How can a nanobody grip a surface where greasy rings, exposed backbone and charges of both signs lie side by side? It must cover the nonpolar parts while giving polar groups partners to replace the water they lose. Our target, a degradation protein from the Terrabacteria group of bacteria, poses this problem across neighbouring loops, a strand and a helical stretch.

The target sequence: MMGQAVDTRSLPVMPFGPFTLRPFAGDQLMLVRVEAPAGAKTPAHAHPHEQMCLVISGRLRFRIGDEERVLGPFEAIHIPSGMEHEAEALEAVVFYDIFHPVREDYLERLAASDECA

The starting nanobody: QVQLVESGGGSVQAGGSLRLSCAASGTTSKINVYGWFRQAPGKEREGVAALYRNTGSTYYADSVKGRFTVSLDNAKNTVYLQMNSLKPEDTALYYCAATHFYDAPPDDPSQYDYWGQGTQVTVSA

This is the structural model for those sequences.
Amino acid sequence: MMGQAVDTRSLPVMPFGPFTLRPFAGDQLMLVRVEAPAGAKTPAHAHPHEQMCLVISGRLRFRIGDEERVLGPFEAIHIPSGMEHEAEALEAVVFYDIFHPVREDYLERLAASDECA
Amino acid sequence: QVQLVESGGGSVQAGGSLRLSCAASGTTSKINVYGWFRQAPGKEREGVAALYRNTGSTYYADSVKGRFTVSLDNAKNTVYLQMNSLKPEDTALYYCAATHFYDAPPDDPSQYDYWGQGTQVTVSA
């Protein structure tokens, strides 16, 4: 069976507060296109999934532990498993999150939406 | 799979205090965020507070910040909402909610999988 190719901009939307998520899952990895307006922010949170974030446009502030970084286009950050982090969109932003393993909580919500649609 | 039961609601004069409890049972090990919501007559349900289990981080709506405190007793699987300096505007039906999401937006009710029946809080002038 061939691997699946998609246009991530066309994937089904998973609304997530001020964020719009478009997840694309393989067996072990998950890629998520994220869009958000200026001012959108996450709570400080942690998860067992290792994460990378790649900014495509806009400016995204990350805080990981005591360190703070502002990412612009084509800049990336690594978030180790279990490490507390939070993010804030300083401008309207488009970025991609990458998770290993796949976010089981996101998959459950997407499966429920398909059944209802 | 998860049941949430609120208690501790009632009537109190403005300036008073109440503590709400939410007992969780079932497969609670998968819960990553607990939230408190409220709904006043003629208004939409709004997020009041949330607790992120993995970090201990908390969220409060601007209208309750400094007056309300959310906490979790892991041994009892019970979430509390301590409400101090109550105002008539705090009158509402208060709901406990829970979700598997690690990073659920705290004030978006659509992200919570489990809900209690609600407990009434009435604050008289």

All structures and outcomes here are computed, with predicted complexes judged at their interface, and nothing is measured. Numbering runs sequentially along each chain and follows no antibody scheme. Mutations are always in the binder, and each variant is built on and compared with the reference, the best design so far.

## Variant 1: F101L

In the binder's CDR3 loop, F101 rests against target M14, F16, D105, Y106 and R109. Is predicted binding gained or reduced with F101L?

Gained, by a large margin, and this becomes the reference. Leucine keeps all those neighbours except M14. Losing a contact does not explain a gain, but a smaller, branched side chain may fit here more easily than a rigid ring.

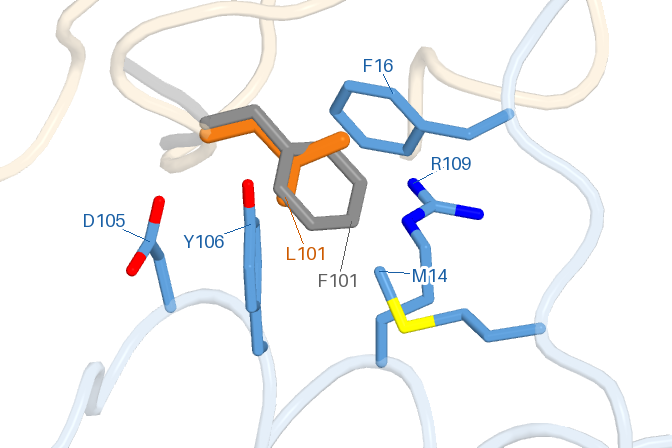
F101L beside target M14, F16, D105, Y106 and R109, with the old side chain gray, the new one orange and target residues blue. The close-ups each come from a single predicted structure, whose polar contacts are dashed; the description keeps to bonds found in a majority of the models.

## Variant 2: L101Y, Y102N, D108Y

Binder L101 lies against target F16, D105, Y106 and R109. Binder Y102 covers target H47, P48, H49 and D105 and hydrogen-bonds to E104, while binder D108 bonds to the target's G17 backbone. What do L101Y, Y102N and D108Y do to predicted affinity?

They reduce it sharply, so the reference stays. No reliable pose emerges. Restoring a ring at 101 and removing one at 102 are both plausible causes, but the mutations cannot be separated.

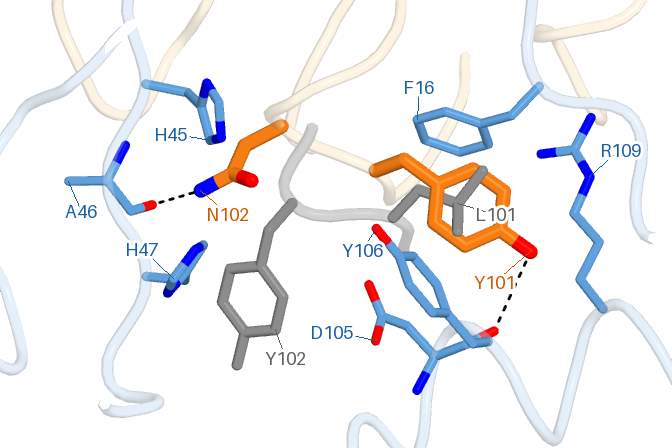
Y102N and L101Y with target F16, H45, A46, H47, D105, Y106 and R109.

## Variant 3: Y102F, D103E

Binder Y102 hydrogen-bonds to target E104. Binder D103 sits against target F16 and H45, near the like-charged D105, forming a salt bridge with R103 and a hydrogen bond to Y106. Is Y102F with D103E predicted to be favourable?

No, strongly unfavourable, and both are dropped. The model cannot place this binder with confidence. Even conservative mutations can disturb polar geometry: phenylalanine lacks the hydroxyl, and glutamate pushes the charge further out. Either could be responsible.

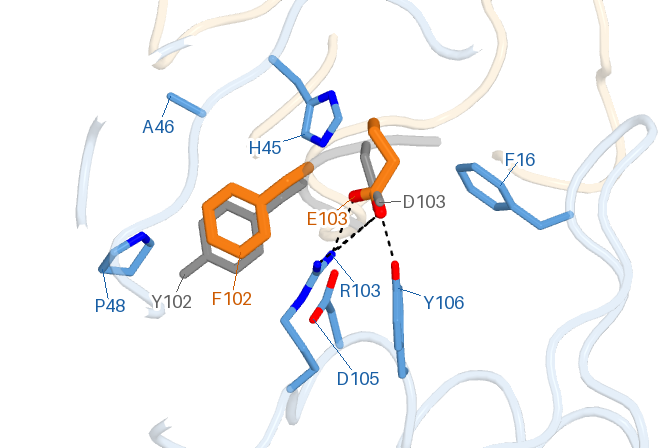
Y102F and D103E with target F16, H45, A46, P48, R103, D105 and Y106.

## Variant 4: S57T, D113Y

In CDR2, binder S57 hydrogen-bonds to the target's A44 backbone; in CDR3, D113 forms a salt bridge with target R109. Is the S57T, D113Y variant predicted to bind worse than the reference?

No, better, and both mutations carry forward. T57 keeps the bond and adds packing on A44. Y113 trades the salt bridge for a hydrogen bond to the target's D105 backbone, while binder S110 and Q111 lose their backbone bonds to R109. An exposed salt bridge may be worth little, since water competes for both charges.

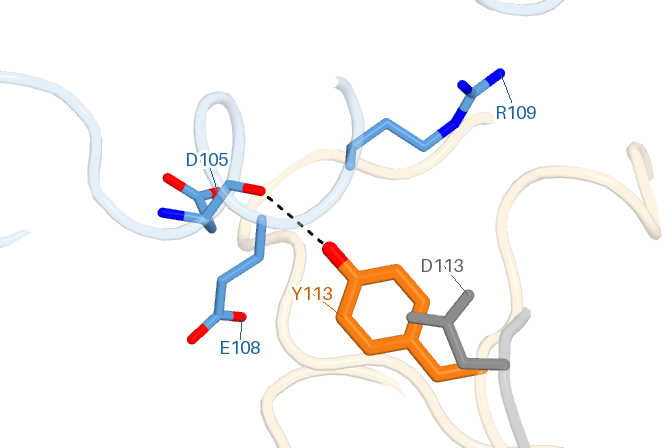
D113Y with target D105, E108 and R109.

## Variant 5: T57S

Binder T57 touches target A44 and bonds to its backbone. How is T57S expected to bind relative to the reference?

Comparably, so T57 stays. Serine makes the same contacts, suggesting that threonine's methyl group adds little and that the previous gain comes mainly from D113Y.

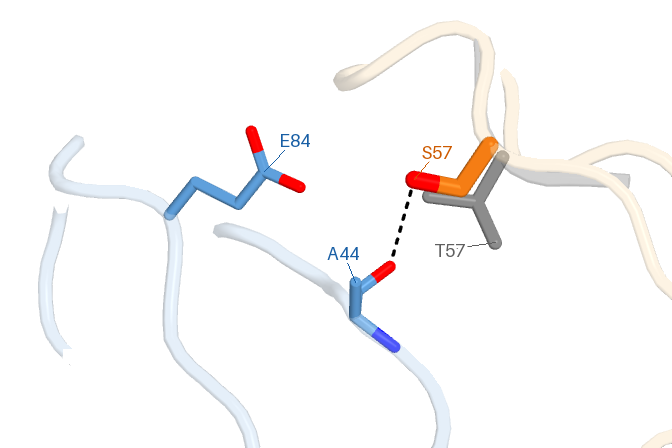
T57S with target A44 and E84.

## Variant 6: Y102K

Binder Y102 lies across target H47, P48, H49 and D105, and its backbone bonds to D105. Is predicted binding gained or reduced with Y102K?

Greatly reduced, and tyrosine stays. No convincing pose is found. Although the target has acidic residues nearby, a flexible positive side chain probably cannot replace a broad ring lying against histidine and proline.

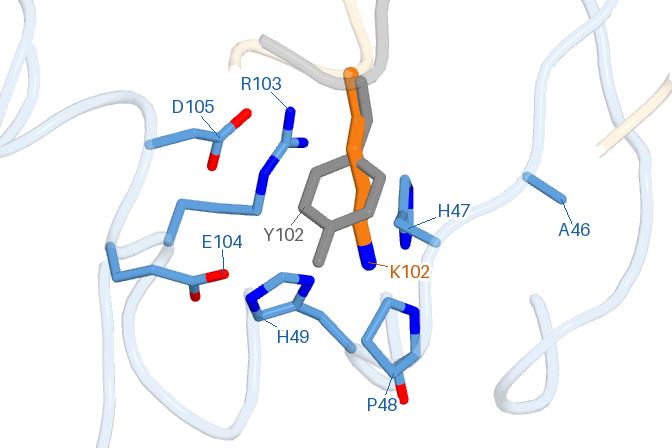
Y102K laid onto the earlier design's pose, with target A46, H47, P48, H49, R103, E104 and D105.

## Variant 7: A104I

Binder A104, in CDR3, only grazes target F16 and P43. What does A104I do to predicted affinity?

It lowers it steeply, and alanine is retained. With no dependable pose, the cause is uncertain. Isoleucine may crowd the target or distort the loop; a light contact need not mean spare room.

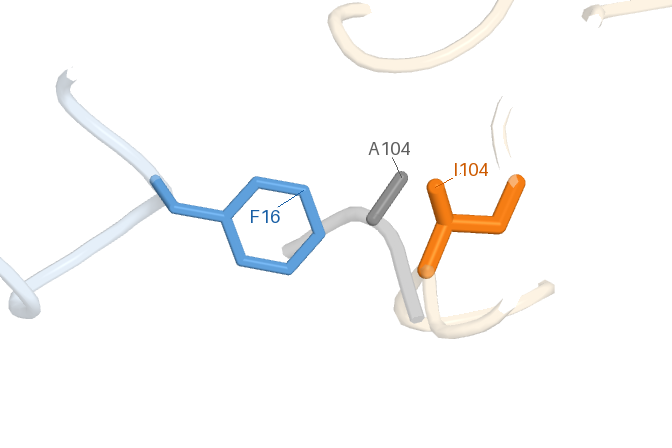
A104I beside target F16.

## Variant 8: T55G, D103G

Binder T55, in CDR2, touches target H45, A46 and E84 and bonds to the A44 backbone. Binder D103 pairs with target R103 and Y106. Are T55G and D103G together predicted to be favourable?

No, highly unfavourable, and neither is kept. The binder has no well-defined placement. Glycine removes the side chains and loosens the backbone, which could hurt at either position.

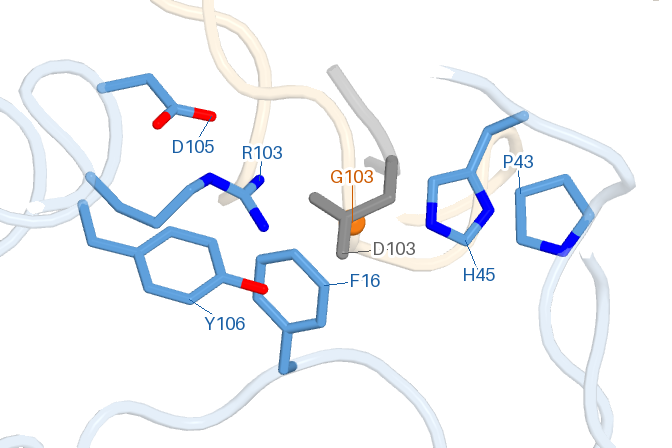
D103G laid onto the earlier design's pose, with target F16, P43, H45, R103, D105 and Y106.

## Variant 9: H100F, P105M

In CDR3, binder H100 hydrogen-bonds to target E108, and binder P105 rests on target F16 and G17. Is the H100F, P105M variant predicted to bind worse than the reference?

No, better, and it becomes the reference. F100 lies along target D105, E108 and R109, while M105 reaches target F16, P18, F19 and P43. Binder K30, in CDR1, gains a salt bridge with target E108. Hydrogen bonds shift too: binder T57 and S110 gain them, and T55 and D108 lose them. Broader nonpolar coverage probably helps, though neither mutation can be credited alone.

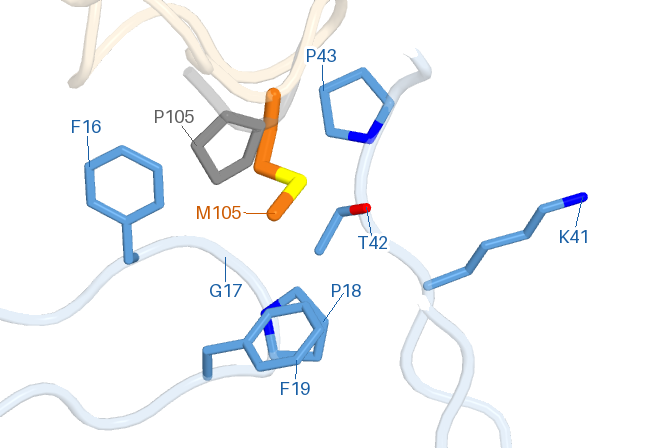
P105M with target F16, G17, P18, F19, K41, T42 and P43.

## Variant 10: D108E, Y113F

Binder D108 now just brushes target G17, while binder Y113 lies on target R109 and A112 and hydrogen-bonds to R109. How is D108E with Y113F expected to compare with the reference?

It is likely impaired, so the reference stands. Binder E108 remains marginal. F113 still touches R109, but its hydrogen bond and A112 contact disappear, as does binder S110's backbone bond to R109. The missing hydroxyl is the likelier cause, though it is not tested alone.

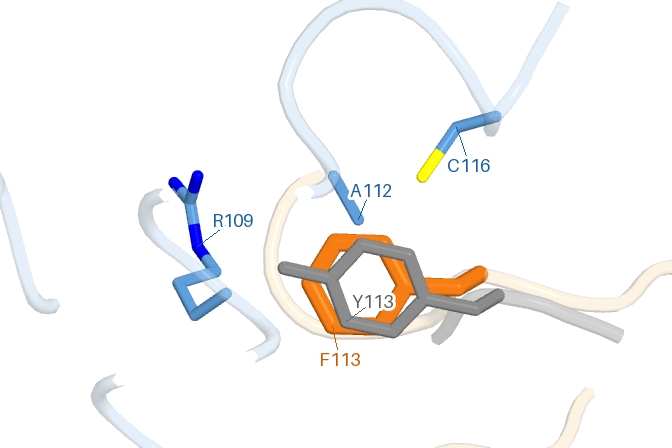
Y113F with target R109, A112 and C116.

## Variant 11: L101F, Y113D

Binder L101 contacts target F16, D105 and R109, and binder Y113 both packs against and bonds to R109. Is predicted binding gained or reduced with L101F and Y113D?

Reduced substantially, and both are discarded. F101 reaches target M14 and Y106 but leaves D105, and D113 restores the salt bridge with R109. Binder T55 and D103 lose some packing. Undoing these earlier mutations supports the inference that fit matters more here than bulk or charge pairing.

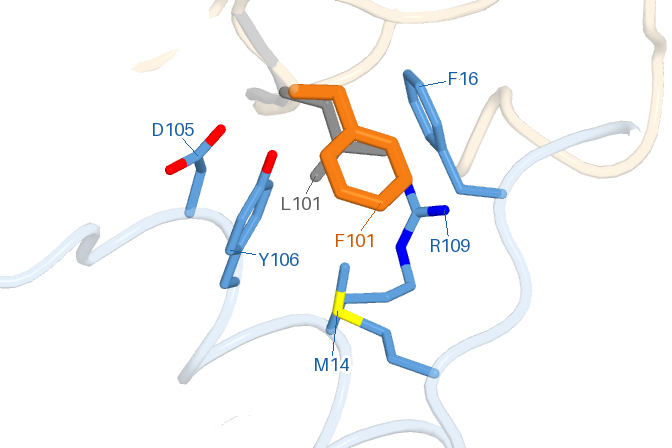
L101F with target M14, F16, D105, Y106 and R109.

## Variant 12: F100L, Y102K, S110F

Binder F100 lies along target D105, E108 and R109, binder Y102 covers the target's H47–H49 stretch, and binder S110 bonds through its backbone to R109. What do F100L, Y102K and S110F do to predicted affinity?

They cut it severely, leaving the reference unchanged. No trustworthy pose results. Y102K is very damaging by itself, so we learn little about the other mutations.

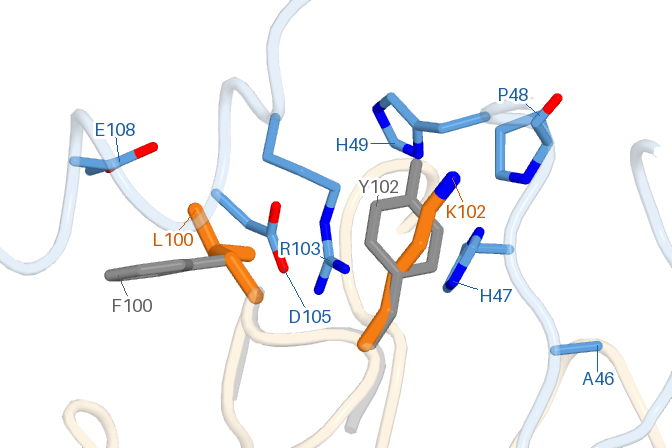
Y102K and F100L laid onto the earlier design's pose, with target A46, H47, P48, H49, R103, D105 and E108.

## Variant 13: D103W, Y113E

Binder D103 makes polar contacts with target R103 and Y106, and binder Y113 lies against and bonds to target R109. Is D103W with Y113E predicted to be favourable?

No, very unfavourable, and neither carries forward. W103 spreads over target F16, F19, T42, P43 and H45 without those polar contacts, while binder M105 loses F16 and P43. E113 forms a salt bridge with R109 but gives up the packing. Tryptophan may displace a useful neighbour while abandoning polar partners, and losing the ring at 113 may add to the cost.

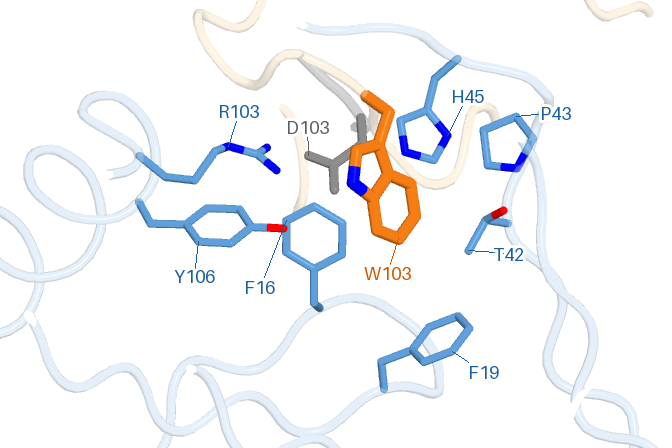
D103W with target F16, F19, T42, P43, H45, R103 and Y106.

## Variant 14: T55M, F100R, D103I

Binder T55 touches target H45, A46 and E84, binder F100 lies along the target's helix, and binder D103 pairs with target R103 and Y106. Is the T55M, F100R, D103I variant predicted to bind worse than the reference?

Yes, far worse, and it is set aside. Its pose is too uncertain to read. Isoleucine cannot replace aspartate's polar bonds, a plausible cause, although the other mutations may contribute.

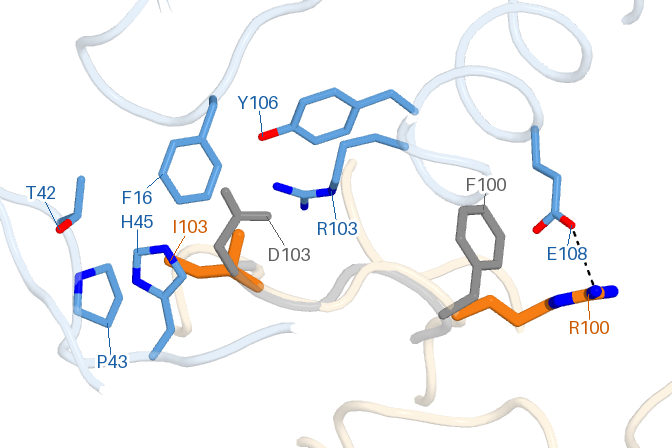
D103I and F100R with target F16, T42, P43, H45, R103, Y106 and E108.

## Variant 15: Y52R, F100R, S110E

Binder Y52, in CDR2, rests on target P43. Binder F100 contacts target D105, E108 and R109, and binder S110's backbone bonds to R109. How are Y52R, F100R and S110E together expected to compare with the reference?

Binding is likely impaired, so none is adopted. R52 keeps P43 and adds target H45 and a bond to the A44 backbone; E110 keeps its backbone bond. R100 forms a salt bridge with target E108 but leaves D105 and R109. Binder K30 loses its own bridge to E108, and binder T55 loses H45 and A46. The arginines may largely take over existing contacts.

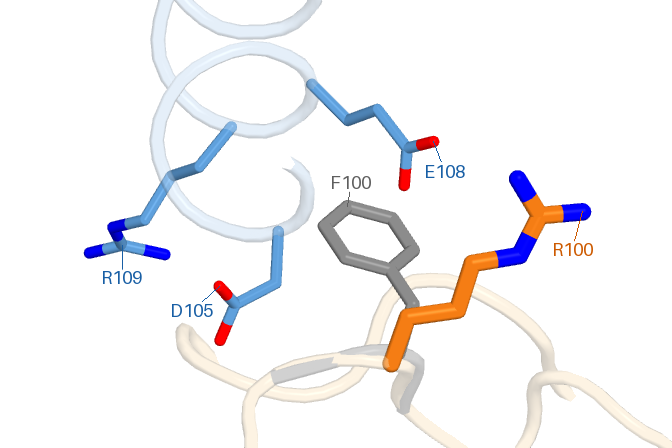
F100R with target D105, E108 and R109.

## Variant 16: N54R, T57S, D107F

In CDR2, binder N54 skims target A46 and T57 hydrogen-bonds to target E84. Binder D107, in CDR3, has no stable target contact. Is predicted binding gained or reduced with N54R, T57S and D107F?

Gained, and all three enter the reference. R54 packs against A46, S57 only brushes target A44 and E84, and F107 still has no steady partner. Binder Y59 newly touches target P43 and bonds to the A44 backbone. CDR2 may sit better, but the contacts do not reveal which mutation matters.

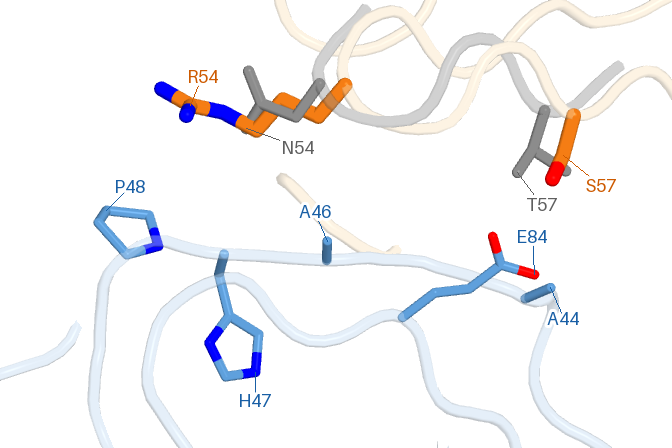
T57S and N54R with target A44, A46, H47, P48 and E84.

## Variant 17: S57Y

Binder S57 makes only glancing contact with target A44 and E84. What does S57Y do to predicted affinity?

It leaves it about the same, so serine stays. Tyrosine packs against both residues and hydrogen-bonds to E84. This position seems tolerant, perhaps because the new contacts only repay the cost of displacing water.

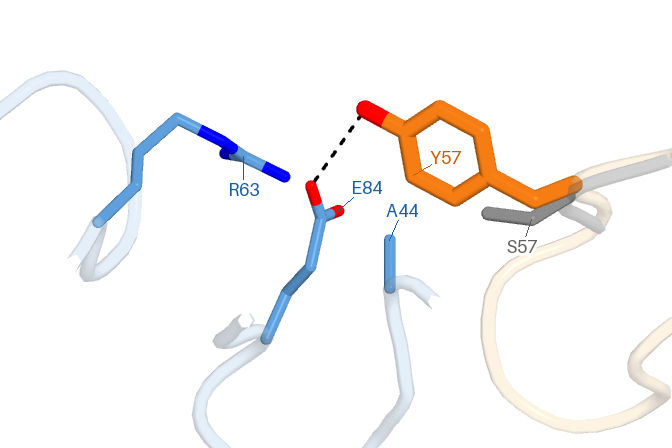
S57Y with target A44, R63 and E84.

## Variant 18: Y102H, Y113F

Binder Y102 spans target H47, P48, H49, E104 and D105 and hydrogen-bonds to E104, while binder Y113 packs against and bonds to target R109. Is Y102H with Y113F predicted to be favourable?

No, markedly unfavourable, and the reference stands. H102 retains only H47 and D105. F113 loses the hydrogen bond to R109, and binder S110 and Q111 also lose contacts there. Small gains in CDR2 do not compensate. Both positions probably benefit from tyrosine's reach and hydroxyl, though their shares are unresolved.

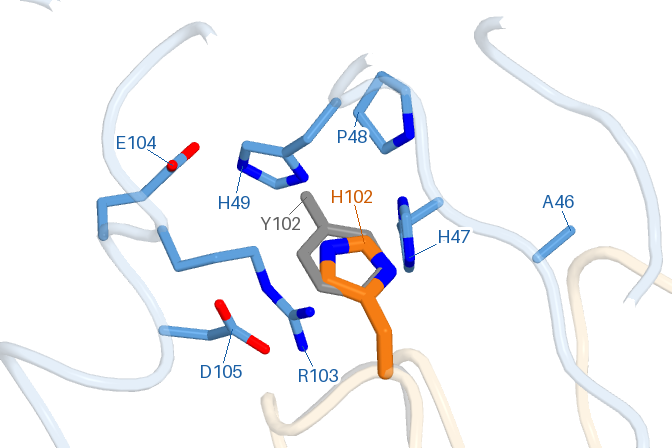
Y102H with target A46, H47, P48, H49, R103, E104 and D105.

## What this target asks of a binder

The best design is variant 16, which has a confidently modelled interface and is predicted to bind far better than the start. It carries N54R, H100F, F101L, P105M, D107F and D113Y, with position 57 back at serine.

Its sequence: QVQLVESGGGSVQAGGSLRLSCAASGTTSKINVYGWFRQAPGKEREGVAALYRRTGSTYYADSVKGRFTVSLDNAKNTVYLQMNSLKPEDTALYYCAATFLYDAMPFDPSQYYYWGQGTQVTVSA

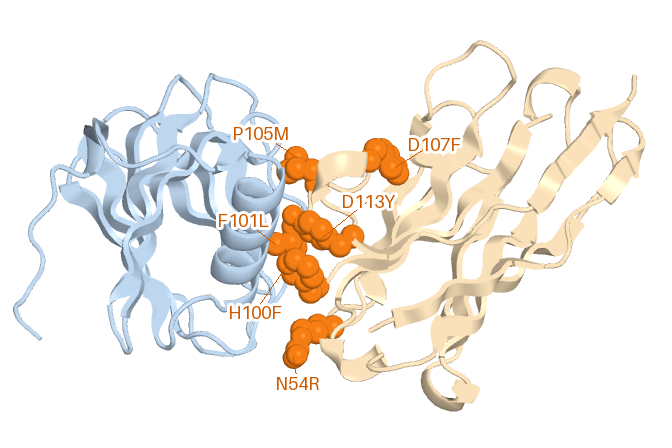
The whole final complex, with the target pale blue, the binder pale orange and side chains that differ from the start as orange spheres.

The predictions favour an interface carried by CDR3. Binder position 101 suits leucine against target F16, D105 and R109. Position 102 suits tyrosine, covering target H47–H49 and bonding to E104. Position 103 suits aspartate, paired with target R103 and Y106, although it is never mutated alone. Position 104 is best left small, and tyrosine at 113 offers target R109 both a ring and a hydroxyl.

Phenylalanine at binder position 100, along the target's helix, and methionine at 105, against target F16 and P18, are favoured as a pair. In support, binder K30 pairs with target E108, and Y52, R54, T55 and Y59 line the target's P43–A46 loop. Position 57 accepts serine, threonine or tyrosine.

The predictions argue against a ring at binder position 101, replacing Y102 or D103, adding bulk at 104, and trading the aromatic packing at 100 or 113 for a salt bridge.